# Swaps in a minibinder against a DUF4351 domain-containing protein

The target is a DUF4351 domain-containing protein from Oscillatoria sp. FACHB-1406.

Target sequence: MFESALLEVVETVETETEQSEVEKRLQEGQRKQRQEDILRILEVRFNEVPRQLRERIGAIEDLEVLGTLLIQAVTAQSLDVFESIFYN

Starting binder: MDDDDDDDDEIFKDLKERTDGIIDDFIDDIKENGDNDDDLEEIAEQLSDEIDEAWSEAEDAFEENSS

This is the structural model for those sequences.
């Protein structure tokens, strides 16, 4: 009985540590996926993605910002309009 | 020993495949409808919702594996 409780505590600690690391991997994967998606959409719509724009998008870590940029990549009237988001 | 890492890697791979497929379908739609702003905005919101749902399901699957 005592060993089961101690084992449960150890497993909980290990699980929380692995969850935190997996959460970081999930967020990194989602970030990279959204960045790639944005770039693919821009390339399809405008036939080009300037290197500086690609680097700026690749530096964004905030998933909400990337989600907004994904929508803007679809809806922006031009590449210049899309880039103007970064000057705000 | 290996089950936890393999399960997590499979969740990441499945999520990647789902979102890549969603984007591929969406890219095809853009190529067909690239000049229609109203359709593109609706498609963009649907795309965002589908990607968010895929990530939410991946988070749920991860919690099930951890429990």
């Amino acid at each position: 009985m005592f060993e089961s409780a101690l084992l449960e505590v150890v497993e909980t600690v290990e699980t929380e540590t692995e969850q935190s690391e997996v959460e970081k991997r999930l967020q990194e994967g989602q970030r990279k996926q959204r960045q790639e998606d944005i770039l693919r959409i821009l390339e399809v719509r405008f036939n080009e993605v300037p290197r500086q724009l690609r680097e700026r998008i690749g530096a964004i870590e905030d998933l909400e910002v990337l989600g907004t940029l994904l929508i803007q990549a679809v809806t922006a009237q031009s590449l210049d309009v899309f880039e103007s988001i970064f000057y705000n | 020993m290996d089950d936890d890492d393999d399960d997590d890697d499979e969740i990441f791979k499945d999520l990647k495949e789902r979102t890549d497929g969603i984007i591929d379908d969406f890219i095809d739609d853009i190529k067909e409808n690239g000049d229609n702003d109203d359709d593109l905005e609706e498609i963009a919101e649907q795309l965002s919702d589908e990607i968010d749902e895929a990530w939410s399901e991946a988070e749920d699957a991860f919690e099930e594996n951890s429990s």

All structures and binding effects here are computed rather than measured, and may be mistaken.

## F62L

Q: Phe62, in the binder's second helix, has no assignable contacts because the starting design lacks a reliable pose. True or false: F62L changes predicted binding very little.

A: False; predicted binding improves, and this mutant becomes the baseline. Leu62 rests on the target's Val22 and Leu26, a hydrophobic patch that may suit leucine better than a rigid ring.

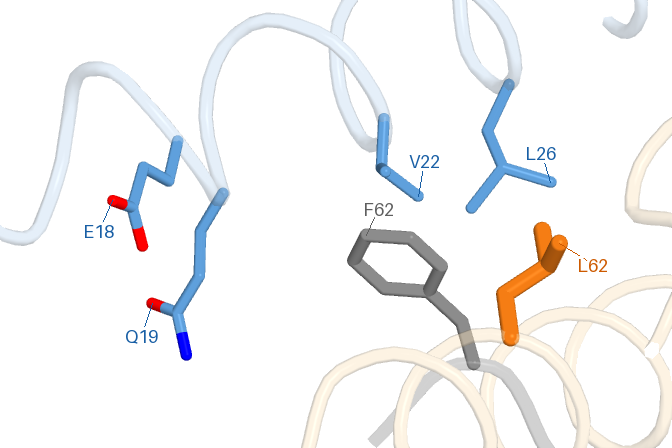
F62L (old side chain gray, new orange) with the target's Glu18, Gln19, Val22 and Leu26 (blue). Each close-up shows one of several predicted models, with close polar atoms joined by dashes; the text follows the consensus of the predictions, so the two can differ.

## I27V

Q: The binder's first-helix Ile27 lies against the target's Arg40 and Val44. If I27V were made, would predicted binding suffer?

A: No, it would hold steady, and the baseline stays. The shorter valine keeps only Val44, apparently enough here.

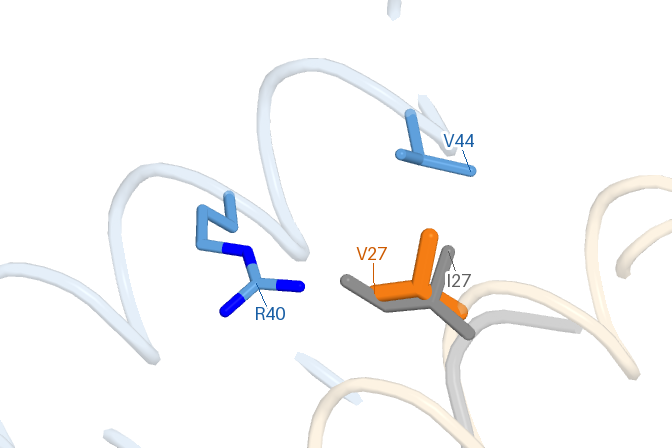
I27V with the target's Arg40 and Val44.

## W55F

Q: The binder's second-helix Trp55 covers the target's Leu26, Gly29, Gln30 and Gln33. Does W55F impair predicted binding?

A: No, it improves it and is kept. Phe55 touches the same four residues, while the binder's Ile27 trades the target's Arg40 for Ile41 and its Leu47 reaches Leu70. A smaller ring may let the helices settle closer, although the binder's Asp20 loses a hydrogen bond to the target's Gln33.

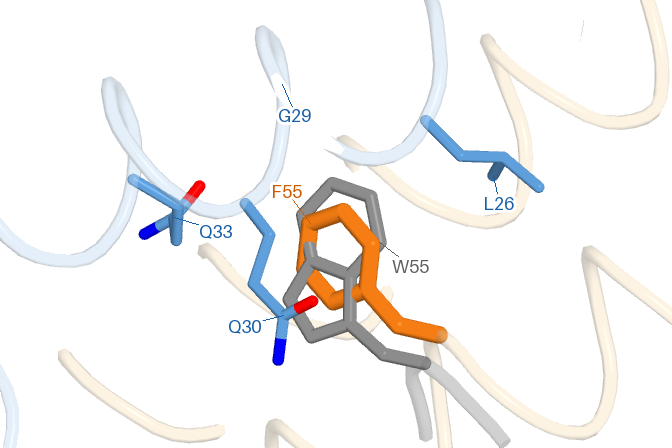
W55F with the target's Leu26, Gly29, Gln30 and Gln33.

## D3E

Q: Asp3, near the binder's N-terminus, makes no lasting target contact. For D3E, which way does predicted binding move?

A: Neither way, so the baseline stands. Glu3 keeps the charge and also stays clear of the target.

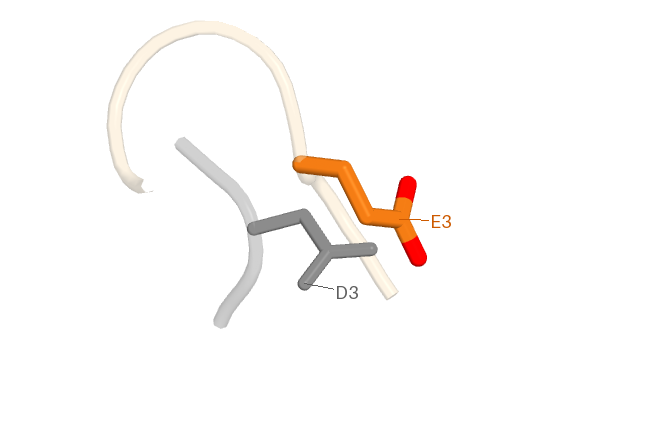
D3E, with the old binder overlaid on the new pose and no target residue nearby.

## F12Y and L62M

Q: The binder's first-helix Phe12 sits on the target's Arg25 and Leu26, and its Leu62 on Val22 and Leu26. True or false: F12Y with L62M changes predicted binding very little.

A: False; predicted binding deteriorates sharply, and both swaps are dropped. No reliable pose remains. An added hydroxyl or a more flexible methionine could disturb the packing around the target's Leu26.

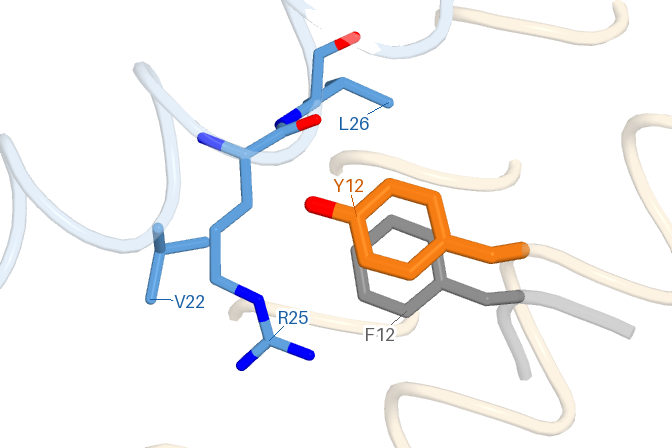
F12Y with the target's Val22, Arg25 and Leu26.

## T19A and E45Q

Q: The binder's first-helix Thr19 touches and hydrogen-bonds to the target's Gln33, and its second-helix Glu45 grazes Ile71. If T19A and E45Q were made, would predicted binding suffer?

A: No, it would improve greatly, giving a new baseline. Ala19 still touches the target's Gln33, which now hydrogen-bonds to the binder's Asp20, and Gln45 still grazes Ile71. Alanine's small size and helix preference may help, as may losing a charge near a hydrophobic residue; neither swap is isolated.

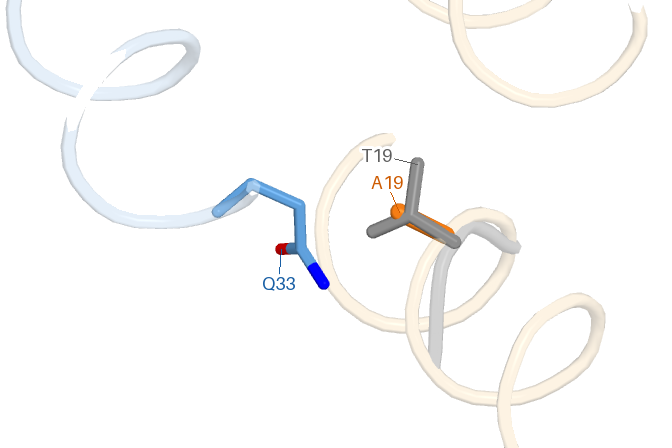
T19A with the target's Gln33, the old binder overlaid on the new pose.

## I23L and G34P

Q: The binder's first-helix Ile23 contacts the target's Asp37 and Ile41, while its loop residue Gly34 has no steady partner. Does I23L with G34P impair predicted binding?

A: No; it is left intact, and the baseline stays. Pro34 remains out of contact. Leu23 adds the target's Arg40, but the binder's Phe26 and Ile27 leave Ile41, so gains and losses may cancel.

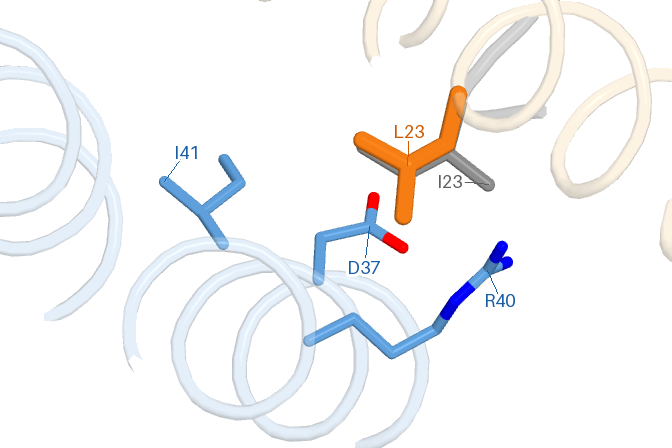
I23L with the target's Asp37, Arg40 and Ile41.

## I23L and E63R

Q: The binder's Ile23 meets the target's Asp37 and Ile41, and its second-helix Glu63 has no steady partner. For I23L with E63R, which way does predicted binding move?

A: There is no clear change, and neither swap is kept. Leu23 again adds the target's Arg40 as other packing slips. Arg63 finds no partner, probably why reversing its charge matters little.

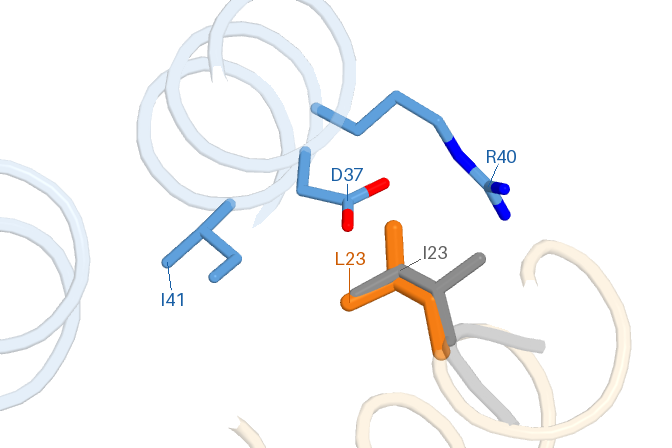
I23L beside the target's Asp37, Arg40 and Ile41.

## I23F and L62M

Q: The binder's Ile23 touches the target's Asp37 and Ile41, and its Leu62 touches Val22 and Leu26. True or false: I23F with L62M changes predicted binding very little.

A: False; predicted binding deteriorates, and the mutant is dropped. Met62 keeps both contacts and Phe23 adds the target's Arg40. That arginine's salt bridge shifts from the binder's Asp24 to Asp20, which loses its hydrogen bond to the target's Gln33. The ring may crowd this region, though methionine could also contribute.

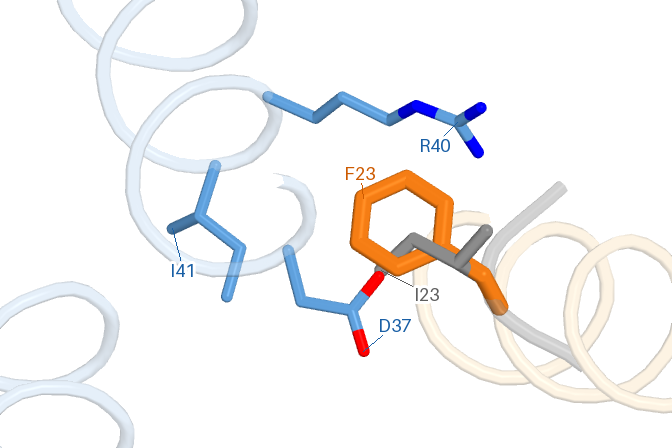
I23F with the target's Asp37, Arg40 and Ile41.

## Q45F

Q: The binder's Gln45 only brushes the target's Ile71. If Q45F were made, would predicted binding suffer?

A: No, it would hold steady, and Gln45 stays. Phe45 rests more fully on that isoleucine, but the contact may be too peripheral to matter.

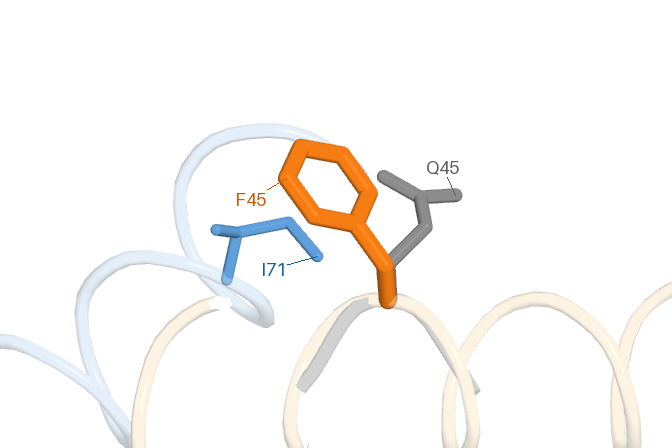
Q45F with the target's Ile71.

## I23L

Q: The binder's Ile23 lies on the target's Asp37 and Ile41. Does I23L alone impair predicted binding?

A: No; it is left intact, and the baseline stands. Leu23 gains the target's Arg40 while the binder's Ile27 loses Ile41, seemingly an even trade.

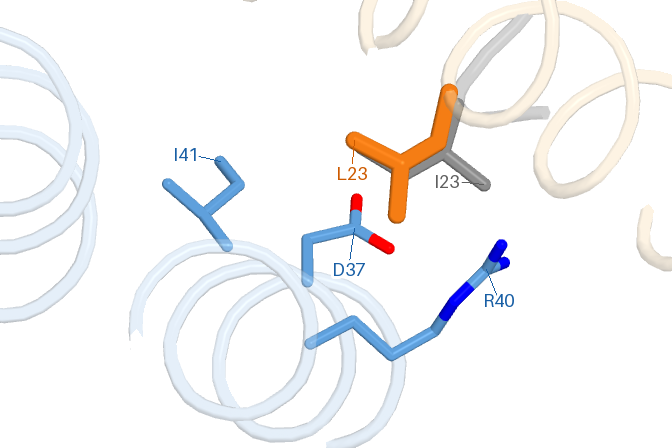
I23L next to the target's Asp37, Arg40 and Ile41.

## D20N and D52S

Q: The binder's first-helix Asp20 hydrogen-bonds to the target's Gln33 and sits near the like-charged Glu36. Its second-helix Asp52 forms a salt bridge with the target's Arg34. For D20N with D52S, which way does predicted binding move?

A: Steeply downward, and the mutant is rejected. It has no dependable pose. Serine cannot form the salt bridge, a plausible cause, but asparagine may also be a poorer partner for the target's Gln33.

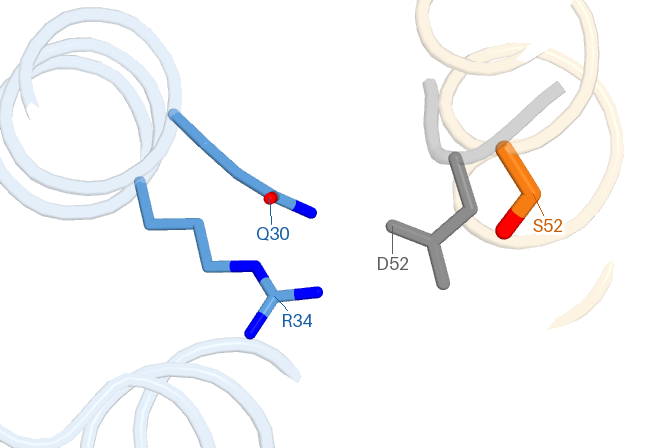
D52S, overlaid on the baseline pose, with the target's Gln30 and Arg34.

## D7K, I27L, E63R and S66L

Q: The binder's Ile27 contacts the target's Ile41 and Val44. Its Asp7 (first helix), Glu63 and Ser66 (second helix) lack steady partners. True or false: D7K, I27L, E63R and S66L together change predicted binding very little.

A: False; predicted binding improves, and all four enter the baseline. Leu27 adds the target's Arg40, Leu66 settles on Gln19 and Val22, and Arg63 skims Gln19 and Glu23. Lys7 stays out of contact. Wider hydrophobic coverage and less negative charge facing an acid-rich target are plausible reasons, but no single swap can take the credit.

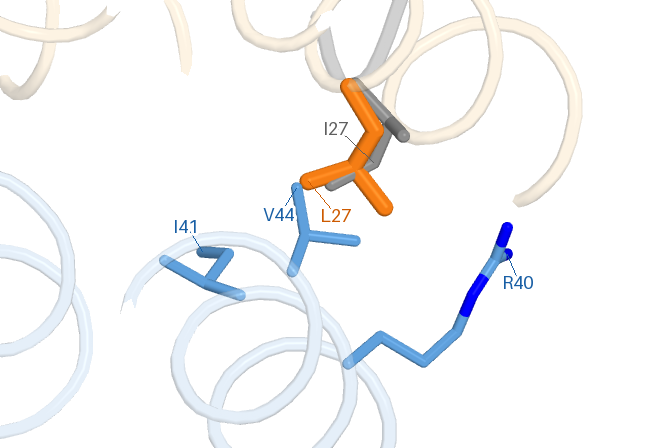
I27L with the target's Arg40, Ile41 and Val44.

## K16Y, F26Y, S48T and E59H

Q: In the binder's first helix, Lys16 hydrogen-bonds to the target's Gln33 and forms a salt bridge with Glu36, while Phe26 touches Val74. In the second, Ser48 grazes the target's Leu70 and Ile71, and Glu59 lies on Leu26. If K16Y, F26Y, S48T and E59H were made, would predicted binding suffer?

A: Yes, severely, so the baseline stays. Tyr16 exchanges both polar links for contact with the target's Gly29, and Tyr26 leaves Val74. Thr48 grazes the same pair, while His59 keeps the target's Leu26 and adds a hydrogen bond to Glu23. Losing lysine's links is a likely cause, though untested alone.

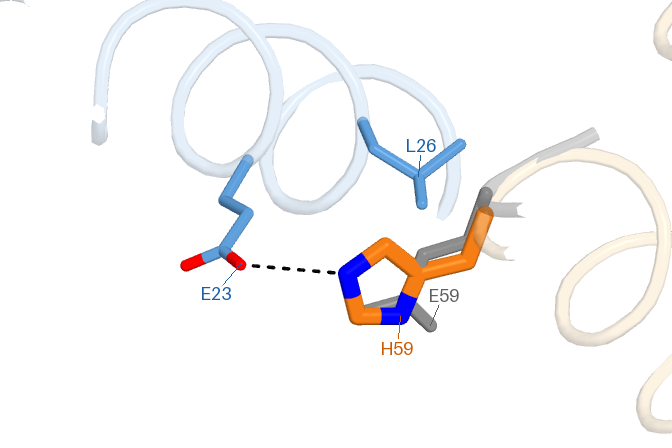
E59H with the target's Glu23 and Leu26.

## E41A

Q: The binder's second-helix Glu41 makes glancing contact with the target's Thr75. Does E41A impair predicted binding?

A: No; it is left intact, and Glu41 stays. Alanine makes the same light contact, suggesting the carboxylate contributes little.

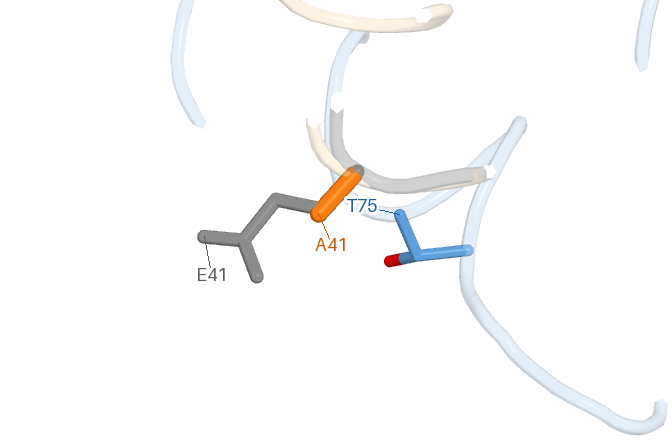
E41A with the target's Thr75.

## D6A

Q: Asp6, early in the binder's first helix, has no steady target contact. For D6A, which way does predicted binding move?

A: Neither way, and the baseline holds. Ala6 is also away from the interface, where one charge probably matters little.

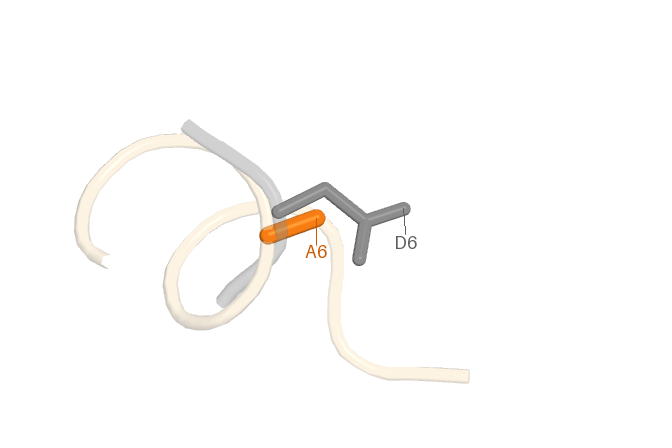
D6A, with no target residue close enough to draw.

## I23L and F26A

Q: The binder's Ile23 touches the target's Asp37 and Ile41, and its Phe26 touches Val74. True or false: I23L with F26A changes predicted binding very little.

A: True, and the baseline stays. Leu23 adds the target's Arg40. Ala26 loses Val74, but the binder's Ile30 and Leu40 now reach it, perhaps compensating. The binder's Asp35 also loses its salt bridge to the target's Arg45 without evident cost.

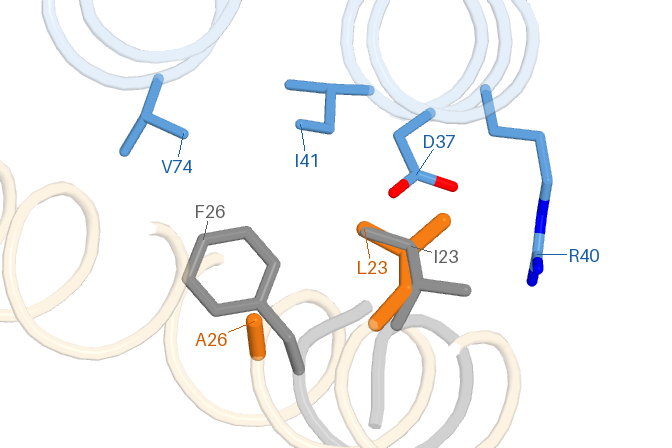
I23L and F26A with the target's Asp37, Arg40, Ile41 and Val74.

## D6A and I23L

Q: The binder's Asp6 has no steady partner, and its Ile23 meets the target's Asp37 and Ile41. If D6A and I23L were made, would predicted binding suffer?

A: No, it would hold steady, and neither is kept. Ala6 stays clear, Leu23 adds the target's Arg40, and the binder's Leu66 reaches Glu18. Two individually neutral swaps remain neutral together.

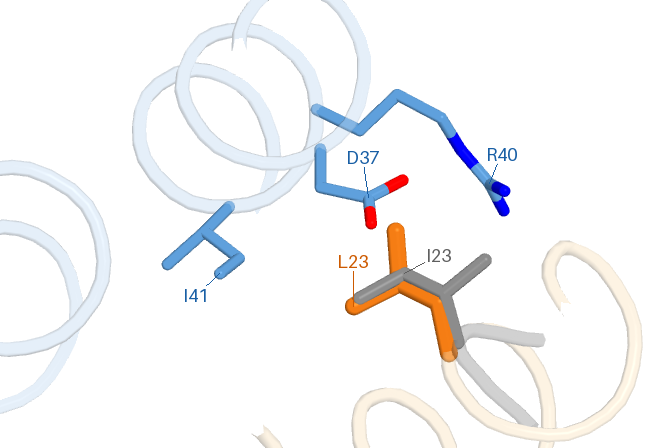
I23L near the target's Asp37, Arg40 and Ile41.

## I23L, D35N, I51L and R63K

Q: The binder's Ile23 touches the target's Asp37 and Ile41, and its loop residue Asp35 forms a salt bridge with Arg45. Its second-helix Ile51 grazes the target's Gln33 and Asp37, and its Arg63 grazes Gln19 and Glu23. Do I23L, D35N, I51L and R63K impair predicted binding?

A: No; it is left intact, and the baseline stands. Leu23 adds the target's Arg40, Asn35 merely brushes Arg45, Leu51 skims Asp37 and Leu70, and Lys63 loses contact. The binder's Asp52 loses a hydrogen bond to the target's Gln30. These polar links appear dispensable.

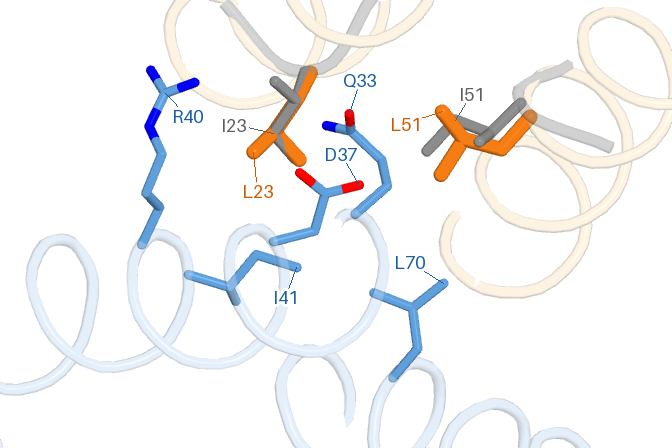
I23L and I51L with the target's Gln33, Asp37, Arg40, Ile41 and Leu70.

## What this target wants from a binder

The best design carries D7K, T19A, I27L, E45Q, W55F, F62L, E63R and S66L. It has a confidently modelled interface and is predicted to bind far better than the start.

Final binder: MDDDDDKDDEIFKDLKERADGIIDDFLDDIKENGDNDDDLEEIAQQLSDEIDEAFSEAEDALRENLS

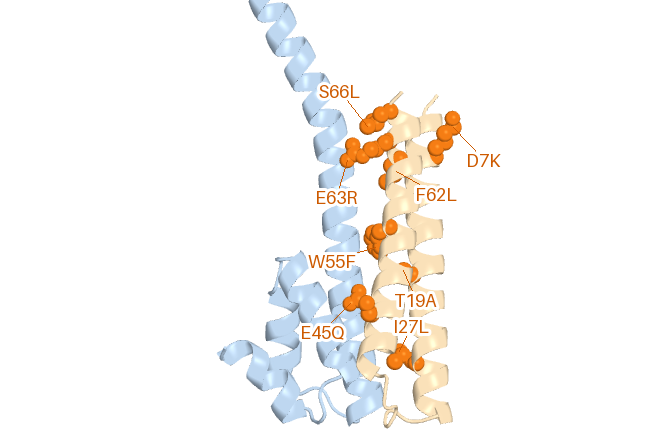
The final complex, with the target pale blue, the binder pale orange and the changed side chains as orange spheres.

The predictions favor hydrophobic side chains of modest size along the target's helices. The binder's Phe12, Leu62 and Leu66 cover the patch around the target's Val22 and Leu26. At binder position 55, phenylalanine outperforms tryptophan over the target's Gly29, Gln30 and Gln33. Aliphatic residues at 23 and 27 suit the target's Ile41 and Val44, and the favored design has a small Ala19 against Gln33.

They also favor retaining the binder's Lys16, Asp20 and Asp52, which engage the target's Gln33, Glu36 and Arg34, although these were only changed in combination. Binder positions 3, 6, 26, 35 and 41 tolerate substitution, and a ring at 45 adds nothing over glutamine.

The combinations to avoid, by these predictions, are those that remove the polar anchors or pair Met62 with Tyr12 or Phe23.